Student: How can an antibody grip a site made largely of loops, where exposed backbone lies among oily and charged side chains? The target is a bacterial thioredoxin family protein: MKIELLYFDGCPSYQALMPRLEALLAREGIEDEIELRQVETSEVAEDEGFLGSPTLRIDGEDVDPGAAARSDFGMKCRLYRSAEGAAGVPPEDWITEAVQRHKRKA

The starting antibody Fv is: VH: EVQLVQSGAEVKKPGSSVKVSCKASGYILNDYASSWVRQAPGQGLEWMGEIFPSFDTVYYAQKFQGRVTITADESTSTAYMELSSLRSEDTAVYYCARGPIDSNALDYWGQGTLVTVSS VL: NFMLTQPHSVSESPGKTVTISCTRSSGNIKDGGVQWYQQRPGSAPTTVIYRFSERFSGVPDRFSGSIDSSSNSASLTISGLKTEDEADYYCQSLDVFLSALVFGGGTKLTVL

Predicted complex (target, then binder):
């Protein structure tokens, strides 16, 4: 399972996500390491389809179910919206669902 | 005490623009979303867009994409909505409303601003 | 993209119970949360229910919210109807895919 966390230093939310993501992966029995990838320029943000910091991908798929319809790429803080409101990190339910969905592929 | 006070009623001609202000007091503007909702006479509520200043992010309803601009100025505790290329069907009461981060609710509303578009 | 469908009007006598439905046309009613607003004539809306079933500050406990996954709907229930409950009621949810707030068409409650 490939786990990618894309970030930009201007938005420190990824730092709060890291220990929560590690704990979640351990609970799910996932031993694969988290690949931290810094997005350093607007050009890279466009090329990577970076919707803002942090972006979390499981086997190349964004954990946000609405991500595929968006094209507002850029060097910015990413807003996640769910039934529970807005946050700077994805809801844990989205991460769990993405991990479980991709376990069946492995 | 949370209050949102909007600018006064406006009469506009087709093809012009309107900019409505929403002065917030009793809270820090940038800690909340500011949403804009309109209501045509005798009609329901229609969401136009929303700004999250702490995320530097604005969302617009597809219907208004390209005609609406939503901004916030924390130094004056004021949110703004500007609607361009006005038509008669844009005649409505325009509300600003506060969105708490921890829900998708609009918990406090401004008094509304009537915008009338007529020749 | 989804719609939230409400009945155009409902009526009931004082002291009785009324339920206003809010049906989501596609996707899951649970995905975006559900809020309910009351709007009296000539006034701005006020929040009644948020997060499906939580009452906003100052809202009487005779107002309650619920969801039914099998019908893909939410409901606002008002028990012990009072004449002051006569108003328009709107449900609202989030379209997670578009990051857009969606309102139902509104329901006019008449208390006979």
């Amino acid at each position: 399972m490939k786990i990618e966390l894309l970030y930009f230093d201007g938005c420190p939310s990824y730092q709060a996500l890291m220990p929560r993501l590690e704990a979640l992966l351990a609970r799910e029995g996932i031993e694969d390491e988290i690949e931290l990838r810094q997005v350093e320029t607007s050009e890279v943000a466009e090329d990577e389809g970076f919707l803002g910091s942090p972006t979390l991908r499981i086997d190349g798929e964004d954990v946000d179910p609405g991500a595929a319809a968006r094209s507002d790429f850029g060097m910015k803080c990413r807003l996640y919206r769910s039934a529970e409101g807005a946050a700077g990190v994805p809801p844990e339910d989205w991460i769990t669902e993405a991990v479980q969905r991709h376990k069946r592929k492995a | 005490e949370v209050q949102l006070v909007q600018s006064g009623a406006e009469v506009k001609k087709p093809g012009s623009s309107v900019k409505v202000s929403c002065k917030a007091s009793g809270y820090i503007l940038n800690d909340y979303a500011s949403s804009w909702v309109r209501q045509a006479p005798g009609q329901g509520l229609e969401w136009m867009g929303e700004i999250f200043p702490s995320f530097d992010t604005v969302y617009y309803a597809q219907k208004f994409q390209g005609r609406v601009t939503i901004t916030a100025d924390e130094s004056t505790s004021t949110a703004y909505m500007e609607l361009s290329s006005l038509r008669s069907e844009d005649t409505a009461v325009y509300y600003c409303a506060r969105g708490p981060i921890d829900s998708n609710a609009l918990d406090y509303w401004g008094q509304g601003t009537l915008v009338t578009v007529s020749s | 993209n989804f719609m939230l469908t409400q009945p155009h009007s409902v009526s009931e006598s004082p002291g009785k119970t009324v339920t206003i439905s809010c049906t989501r046309s596609s996707g899951n009613i649970k995905d975006g949360g559900v809020q309910w607003y009351q709007q009296r004539p000539g006034s701005a809306p006020t929040t009644v229910i948020y997060r499906f079933s939580e009452r906003f500050s100052g809202v009487p406990d005779r107002f309650s919210g619920s969801i039914d996954s099998s019908s893909n709907s939410a409901s606002l229930t008002i028990s012990g109807l009072k004449t002051e409950d006569e108003a328009d009621y709107y449900c609202q949810s989030l379209d997670v895919f578009l990051s857009a707030l969606v309102f139902g068409g509104g329901t006019k409650l008449t208390v006979l």

Tutor: It needs both nonpolar packing and polar partners. Every structure and binding outcome here is computed, with none measured. Binder residues carry HC or LC, for heavy or light chain, and are numbered sequentially along each chain. Unprefixed residues are the target's.

Student: Will HC Leu29Phe, HC Val58Thr and HC Asp102Ser let the binder engage the target more strongly?

Tutor: No, about as strongly, by prediction. The first two positions make no lasting contact, and HC position 102 only grazes Glu84 and Gly85 with either side chain. The start remains the parent, the best design so far.

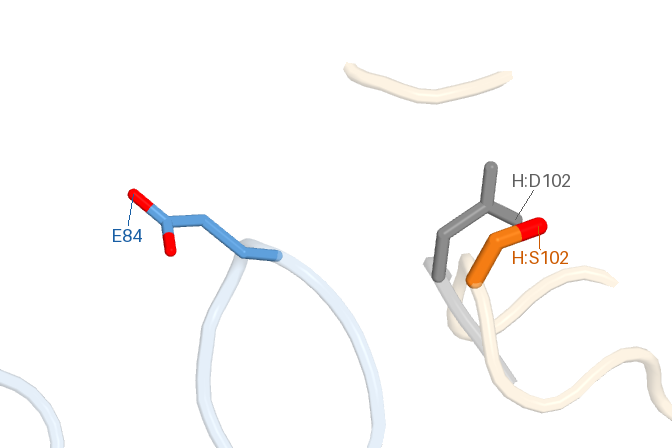
HC Asp102Ser is shown near Glu84, with the old side chain gray, the new one orange and the target blue. The close-ups each come from a single predicted structure, whose polar contacts are dashed; the description keeps to bonds found in a majority of the models.

Student: Does the mutant with HC Phe52Asp, HC Phe55His and HC Ser103His outperform the parent?

Tutor: No, it is predicted to underperform. In the parent's CDR-H2, HC Phe52 rests against Leu79, Arg81 and Ala86, and HC Phe55 against Leu79, Ala87 and Gly88. Their replacements lose nearly all of this, and HC Tyr59 also lets go. Despite some new contacts nearby, polar groups probably cover oily Leu79 poorly.

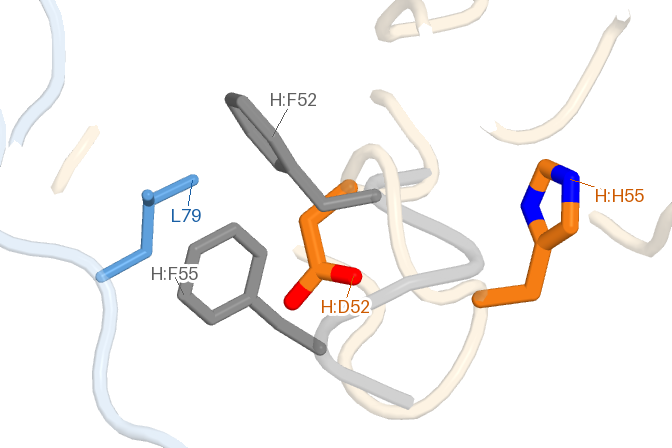
HC Phe52Asp and HC Phe55His appear beside Leu79, with the parent laid onto the mutant's pose.

Student: Is the mutant with HC Glu50Arg and HC Phe52Thr a stronger binder?

Tutor: No, it is predicted to be far weaker. No reliable pose emerges, but losing both the aromatic ring and HC Glu50's salt bridge to Arg81 plausibly undermines the original fit.

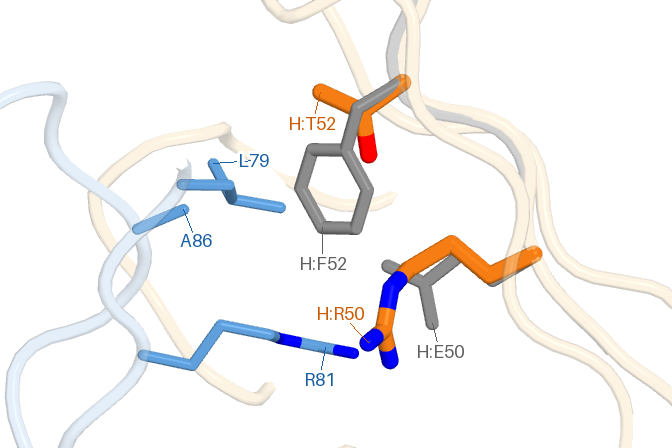
HC Glu50Arg and HC Phe52Thr are laid onto the parent's pose near Leu79, Arg81 and Ala86.

Student: Would HC Ile101Leu and LC Phe97Ile be worth keeping?

Tutor: Yes, predicted binding improves, and this mutant becomes the parent. HC Leu101 in CDR-H3 keeps the backbone hydrogen bond with Ala86 but loses the packing there. LC Ile97 in CDR-L3 touches Pro65, where phenylalanine also reaches Gly66. These contacts don't explain the gain.

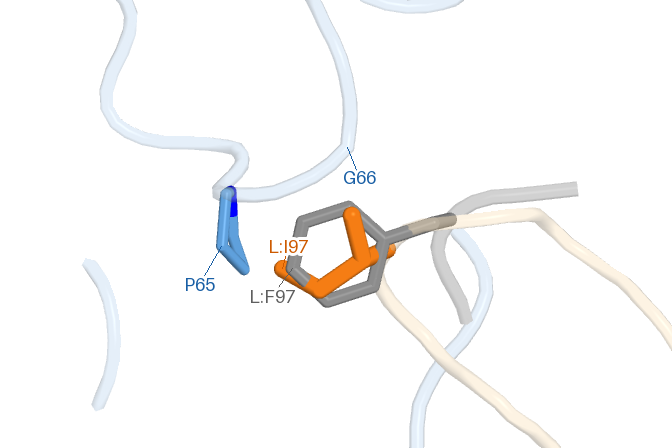
LC Phe97Ile is shown beside Pro65 and Gly66.

Student: How does predicted affinity change with HC Leu101Ile, LC Asp31Arg and LC Ile97Phe?

Tutor: It falls. LC Arg31 retains the backbone bond with Ala83 and adds a salt bridge to Glu97, but the other edits undo the previous gain. A new salt bridge doesn't guarantee a better design.

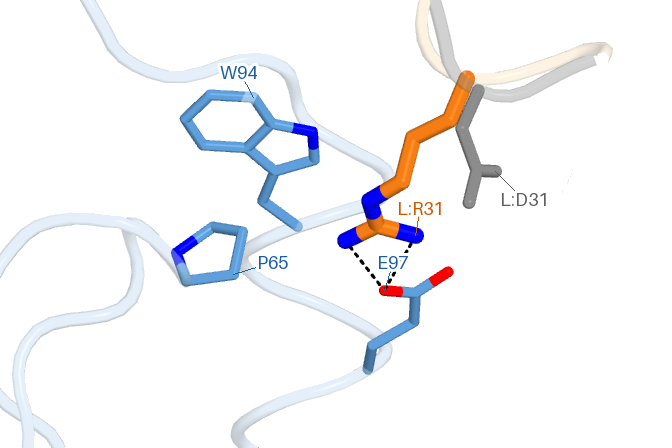
LC Asp31Arg is shown with Pro65, Trp94 and Glu97.

Student: Will HC Glu50Arg with HC Ser103Asp make the binder engage more strongly?

Tutor: No, about as strongly in the model, so the parent stays. The pose changes, however. HC position 50 trades its Arg81 salt bridge for a hydrogen bond to the Gly10 backbone, and HC position 103 shifts from Glu84 and Gly85 toward Lys76. Arginine may therefore be tolerated only in another arrangement.

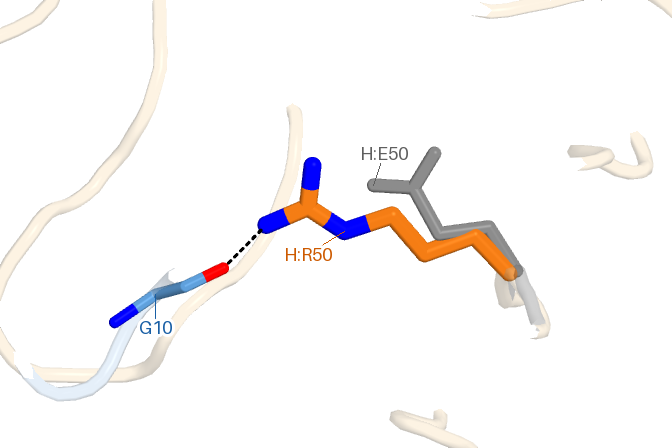
HC Glu50Arg appears near Gly10, with the parent laid onto the mutant's pose.

Student: Does the mutant with LC Gly32Phe, LC Gly33Asp and LC Ser99Asn outperform the parent?

Tutor: Yes, it is predicted to, and it becomes the parent. Where LC Ser99 bonds to Arg81 through its backbone, asparagine hydrogen-bonds to the Gly66 backbone and leans on Arg70. Backbone bonds also form from LC Val96 to Gly66 and HC Asp56 to Lys76, while LC Asp31 and LC Phe52 lose Ala83. Both edited CDR-L1 positions still only brush Ala83. An amide suits exposed backbone, though no single edit can take the credit.

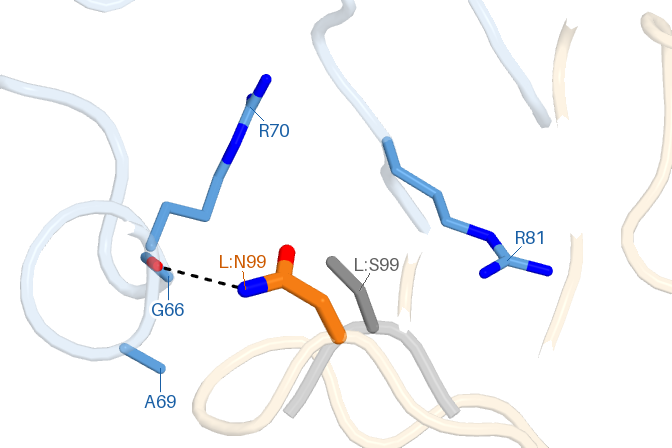
LC Ser99Asn is shown among Gly66, Ala69, Arg70 and Arg81.

Student: Do HC Phe55Tyr and HC Leu101Ile make a stronger binder?

Tutor: No, it is expected to bind about as well, and neither edit is kept. Tyrosine preserves the ring's contacts with Arg78, Leu79 and Ala87 and adds Cys77, while isoleucine holds Ala86 as leucine does.

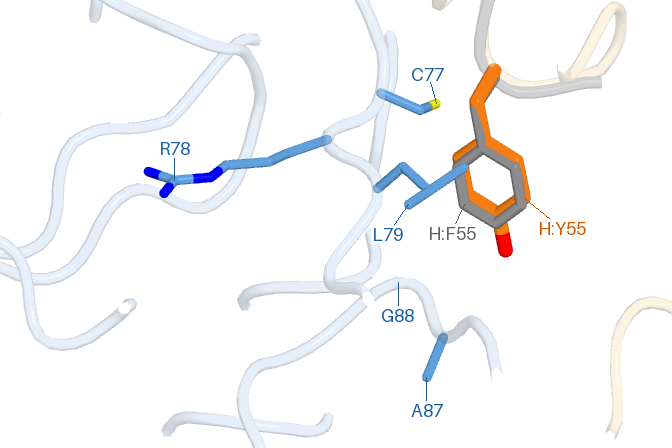
HC Phe55Tyr is shown with Cys77, Arg78, Leu79, Ala87 and Gly88.

Student: Would HC Asp56Trp, HC Ser103Tyr and LC Leu94Asp be worth adopting?

Tutor: No, predicted binding declines sharply. The mutant has no dependable pose. In the parent, LC Leu94 lies against Arg81 and Ser82, so aspartate may sacrifice useful packing despite its complementary charge. The bulky heavy-chain edits could also contribute.

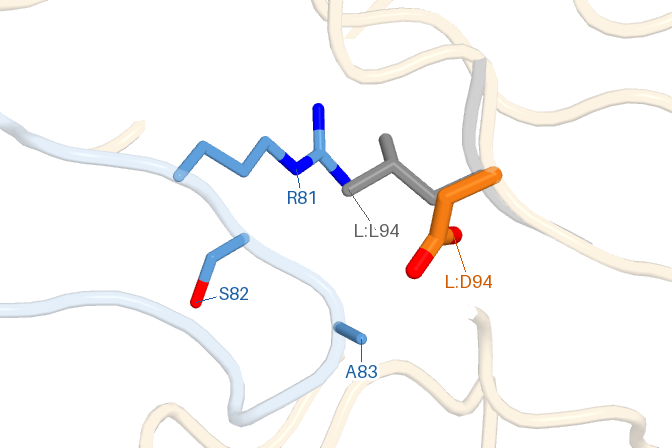
LC Leu94Asp is laid onto the parent's pose beside Arg81, Ser82 and Ala83.

Student: What happens to predicted affinity with HC Phe55Gly and HC Tyr59Met?

Tutor: It falls steeply, again without a trustworthy pose. In the parent both rings cover Leu79, with HC Phe55 also reaching Arg78 and Ala87, and HC Tyr59 reaching Arg70 and Arg81. Glycine and flexible methionine probably cannot replace those broad surfaces.

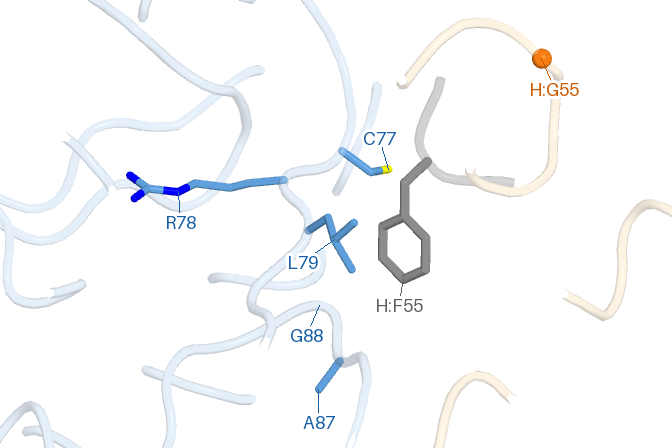
HC Phe55Gly is laid onto the parent's pose near Cys77, Arg78, Leu79 and Ala87.

Student: Will HC Asp56Glu and HC Asn104Gln strengthen engagement?

Tutor: No, the modelled binder engages less strongly. HC position 56 keeps its backbone bond to Lys76. HC Gln104 still bonds to the backbone of Ser82 and Ala83 but lacks asparagine's bond to Arg81, and LC Val96 loses its bond with Gly66. The longer amide may fit less precisely.

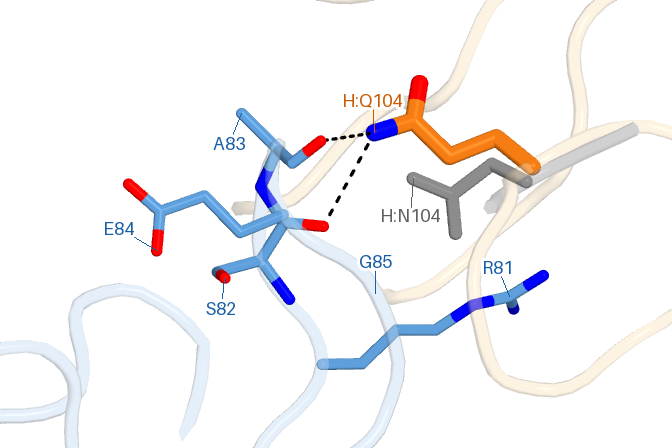
HC Asn104Gln is shown along the stretch from Arg81 to Gly85.

Student: Does the mutant with HC Asn30Thr, HC Ser103Thr and LC Ile97Phe outperform the parent?

Tutor: No, it underperforms by a wide predicted margin. The heavy-chain positions still make little or no contact. LC Phe97 still meets Pro65, but neighbouring LC Val96 exchanges its Gly66 bond for packing against Pro65. Both mutants restoring this phenylalanine fare worse, which suggests isoleucine fits better, though neither isolates it.

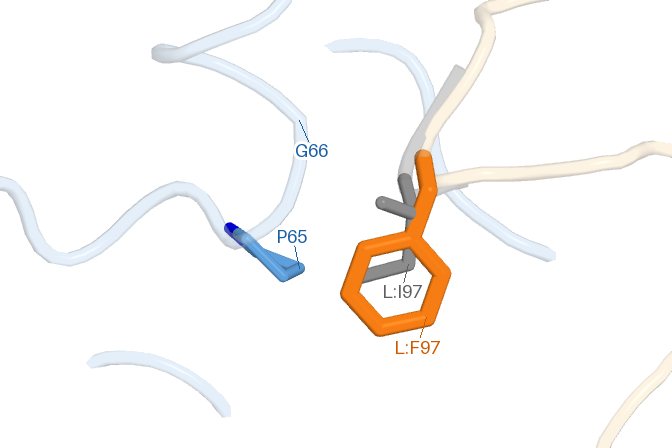
LC Ile97Phe is shown beside Pro65 and Gly66.

Student: Is the mutant with HC Asp56Trp and HC Asn104Trp a stronger binder?

Tutor: No, it is computed to be much weaker. HC Trp56 settles against Cys77, and HC Trp104 against Arg81, Gly85 and Ala86, but their predecessors' hydrogen bonds to Lys76 and Arg81 vanish, as does LC Val96's to Gly66. Bulk seems a poor substitute for those bonds.

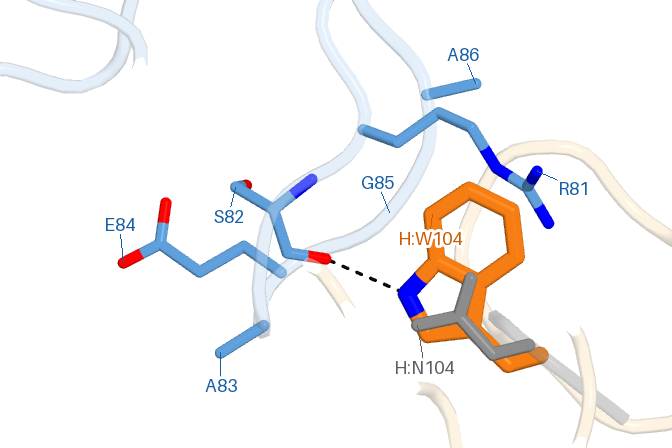
HC Asn104Trp is shown along the stretch from Arg81 to Ala86.

Student: Would LC Phe32Gly and LC Phe52Asn be worth keeping?

Tutor: Yes, predicted binding improves, making this the parent. LC position 32 skims Ala83 either way, and LC position 52 in CDR-L2 has no persistent contact before or after. The contacts leave the gain unexplained.

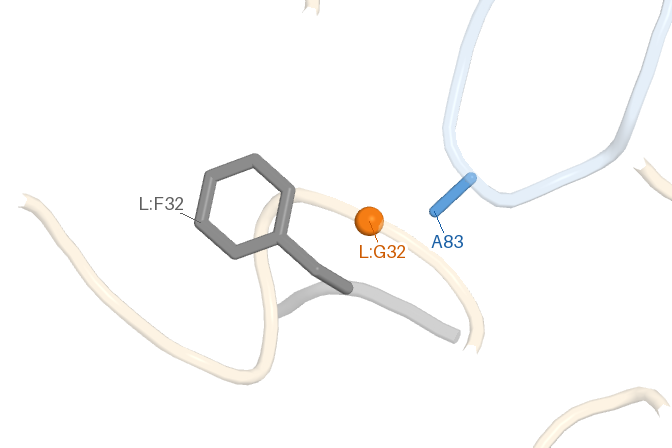
LC Phe32Gly is shown near Ala83.

Student: Describe the change in predicted affinity from HC Ser103Lys, HC Asn104His and LC Asp33Tyr.

Tutor: It falls. LC Tyr33 keeps contact with Ala83 and adds a hydrogen bond to Glu84, which HC Lys103 scarcely reaches. HC His104 presses against Arg81 without asparagine's hydrogen bond, a possibly costly loss shared with glutamine and tryptophan.

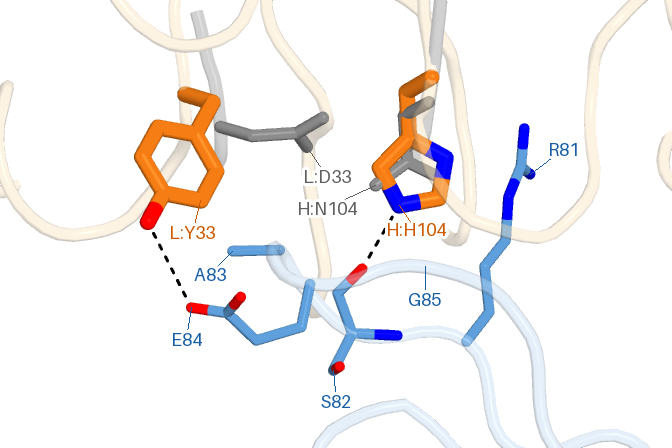
HC Asn104His and LC Asp33Tyr are shown along the stretch from Arg81 to Gly85.

Student: Which design is best overall?

Tutor: The current parent, predicted to bind far better than the start. It carries HC Ile101Leu, LC Gly33Asp, LC Phe52Asn, LC Phe97Ile and LC Ser99Asn, with LC Gly32 restored: VH: EVQLVQSGAEVKKPGSSVKVSCKASGYILNDYASSWVRQAPGQGLEWMGEIFPSFDTVYYAQKFQGRVTITADESTSTAYMELSSLRSEDTAVYYCARGPLDSNALDYWGQGTLVTVSS VL: NFMLTQPHSVSESPGKTVTISCTRSSGNIKDGDVQWYQQRPGSAPTTVIYRNSERFSGVPDRFSGSIDSSSNSASLTISGLKTEDEADYYCQSLDVILNALVFGGGTKLTVL

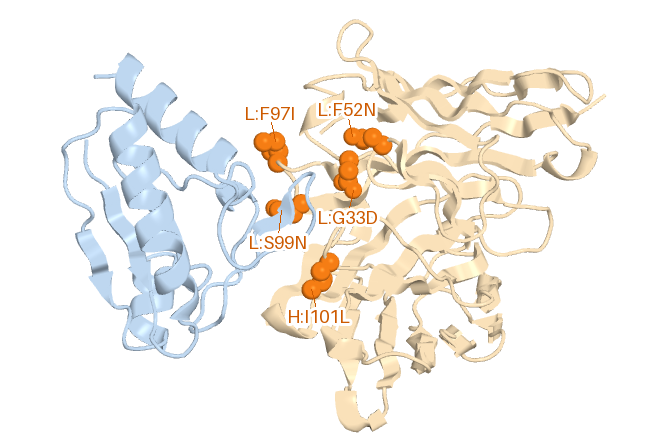
The whole final complex shows the target pale blue and the binder pale orange, with side chains differing from the start as orange spheres.

Student: What does this target want from a binder?

Tutor: The predictions favor aromatic rings at HC positions 52, 55 and 59 around Leu79, with phenylalanine or tyrosine at 55. Around Arg81 they favor HC Glu50 for charge, HC Asn104 for compact hydrogen bonding and LC Leu94 for packing. Exposed target backbone finds partners in HC Leu101 at Ala86 and in LC Val96 and LC Asn99 at Gly66, while aliphatic LC Ile97 covers Pro65.

Because the edits come in groups, each preference is an inference. Still, the predictions argue against stripping the CDR-H2 rings, enlarging HC Asn104, putting aspartate at LC position 94 or restoring LC Phe97, and they favor preserving the hydrogen bonds to Arg81 and Gly66 over simply adding contacts.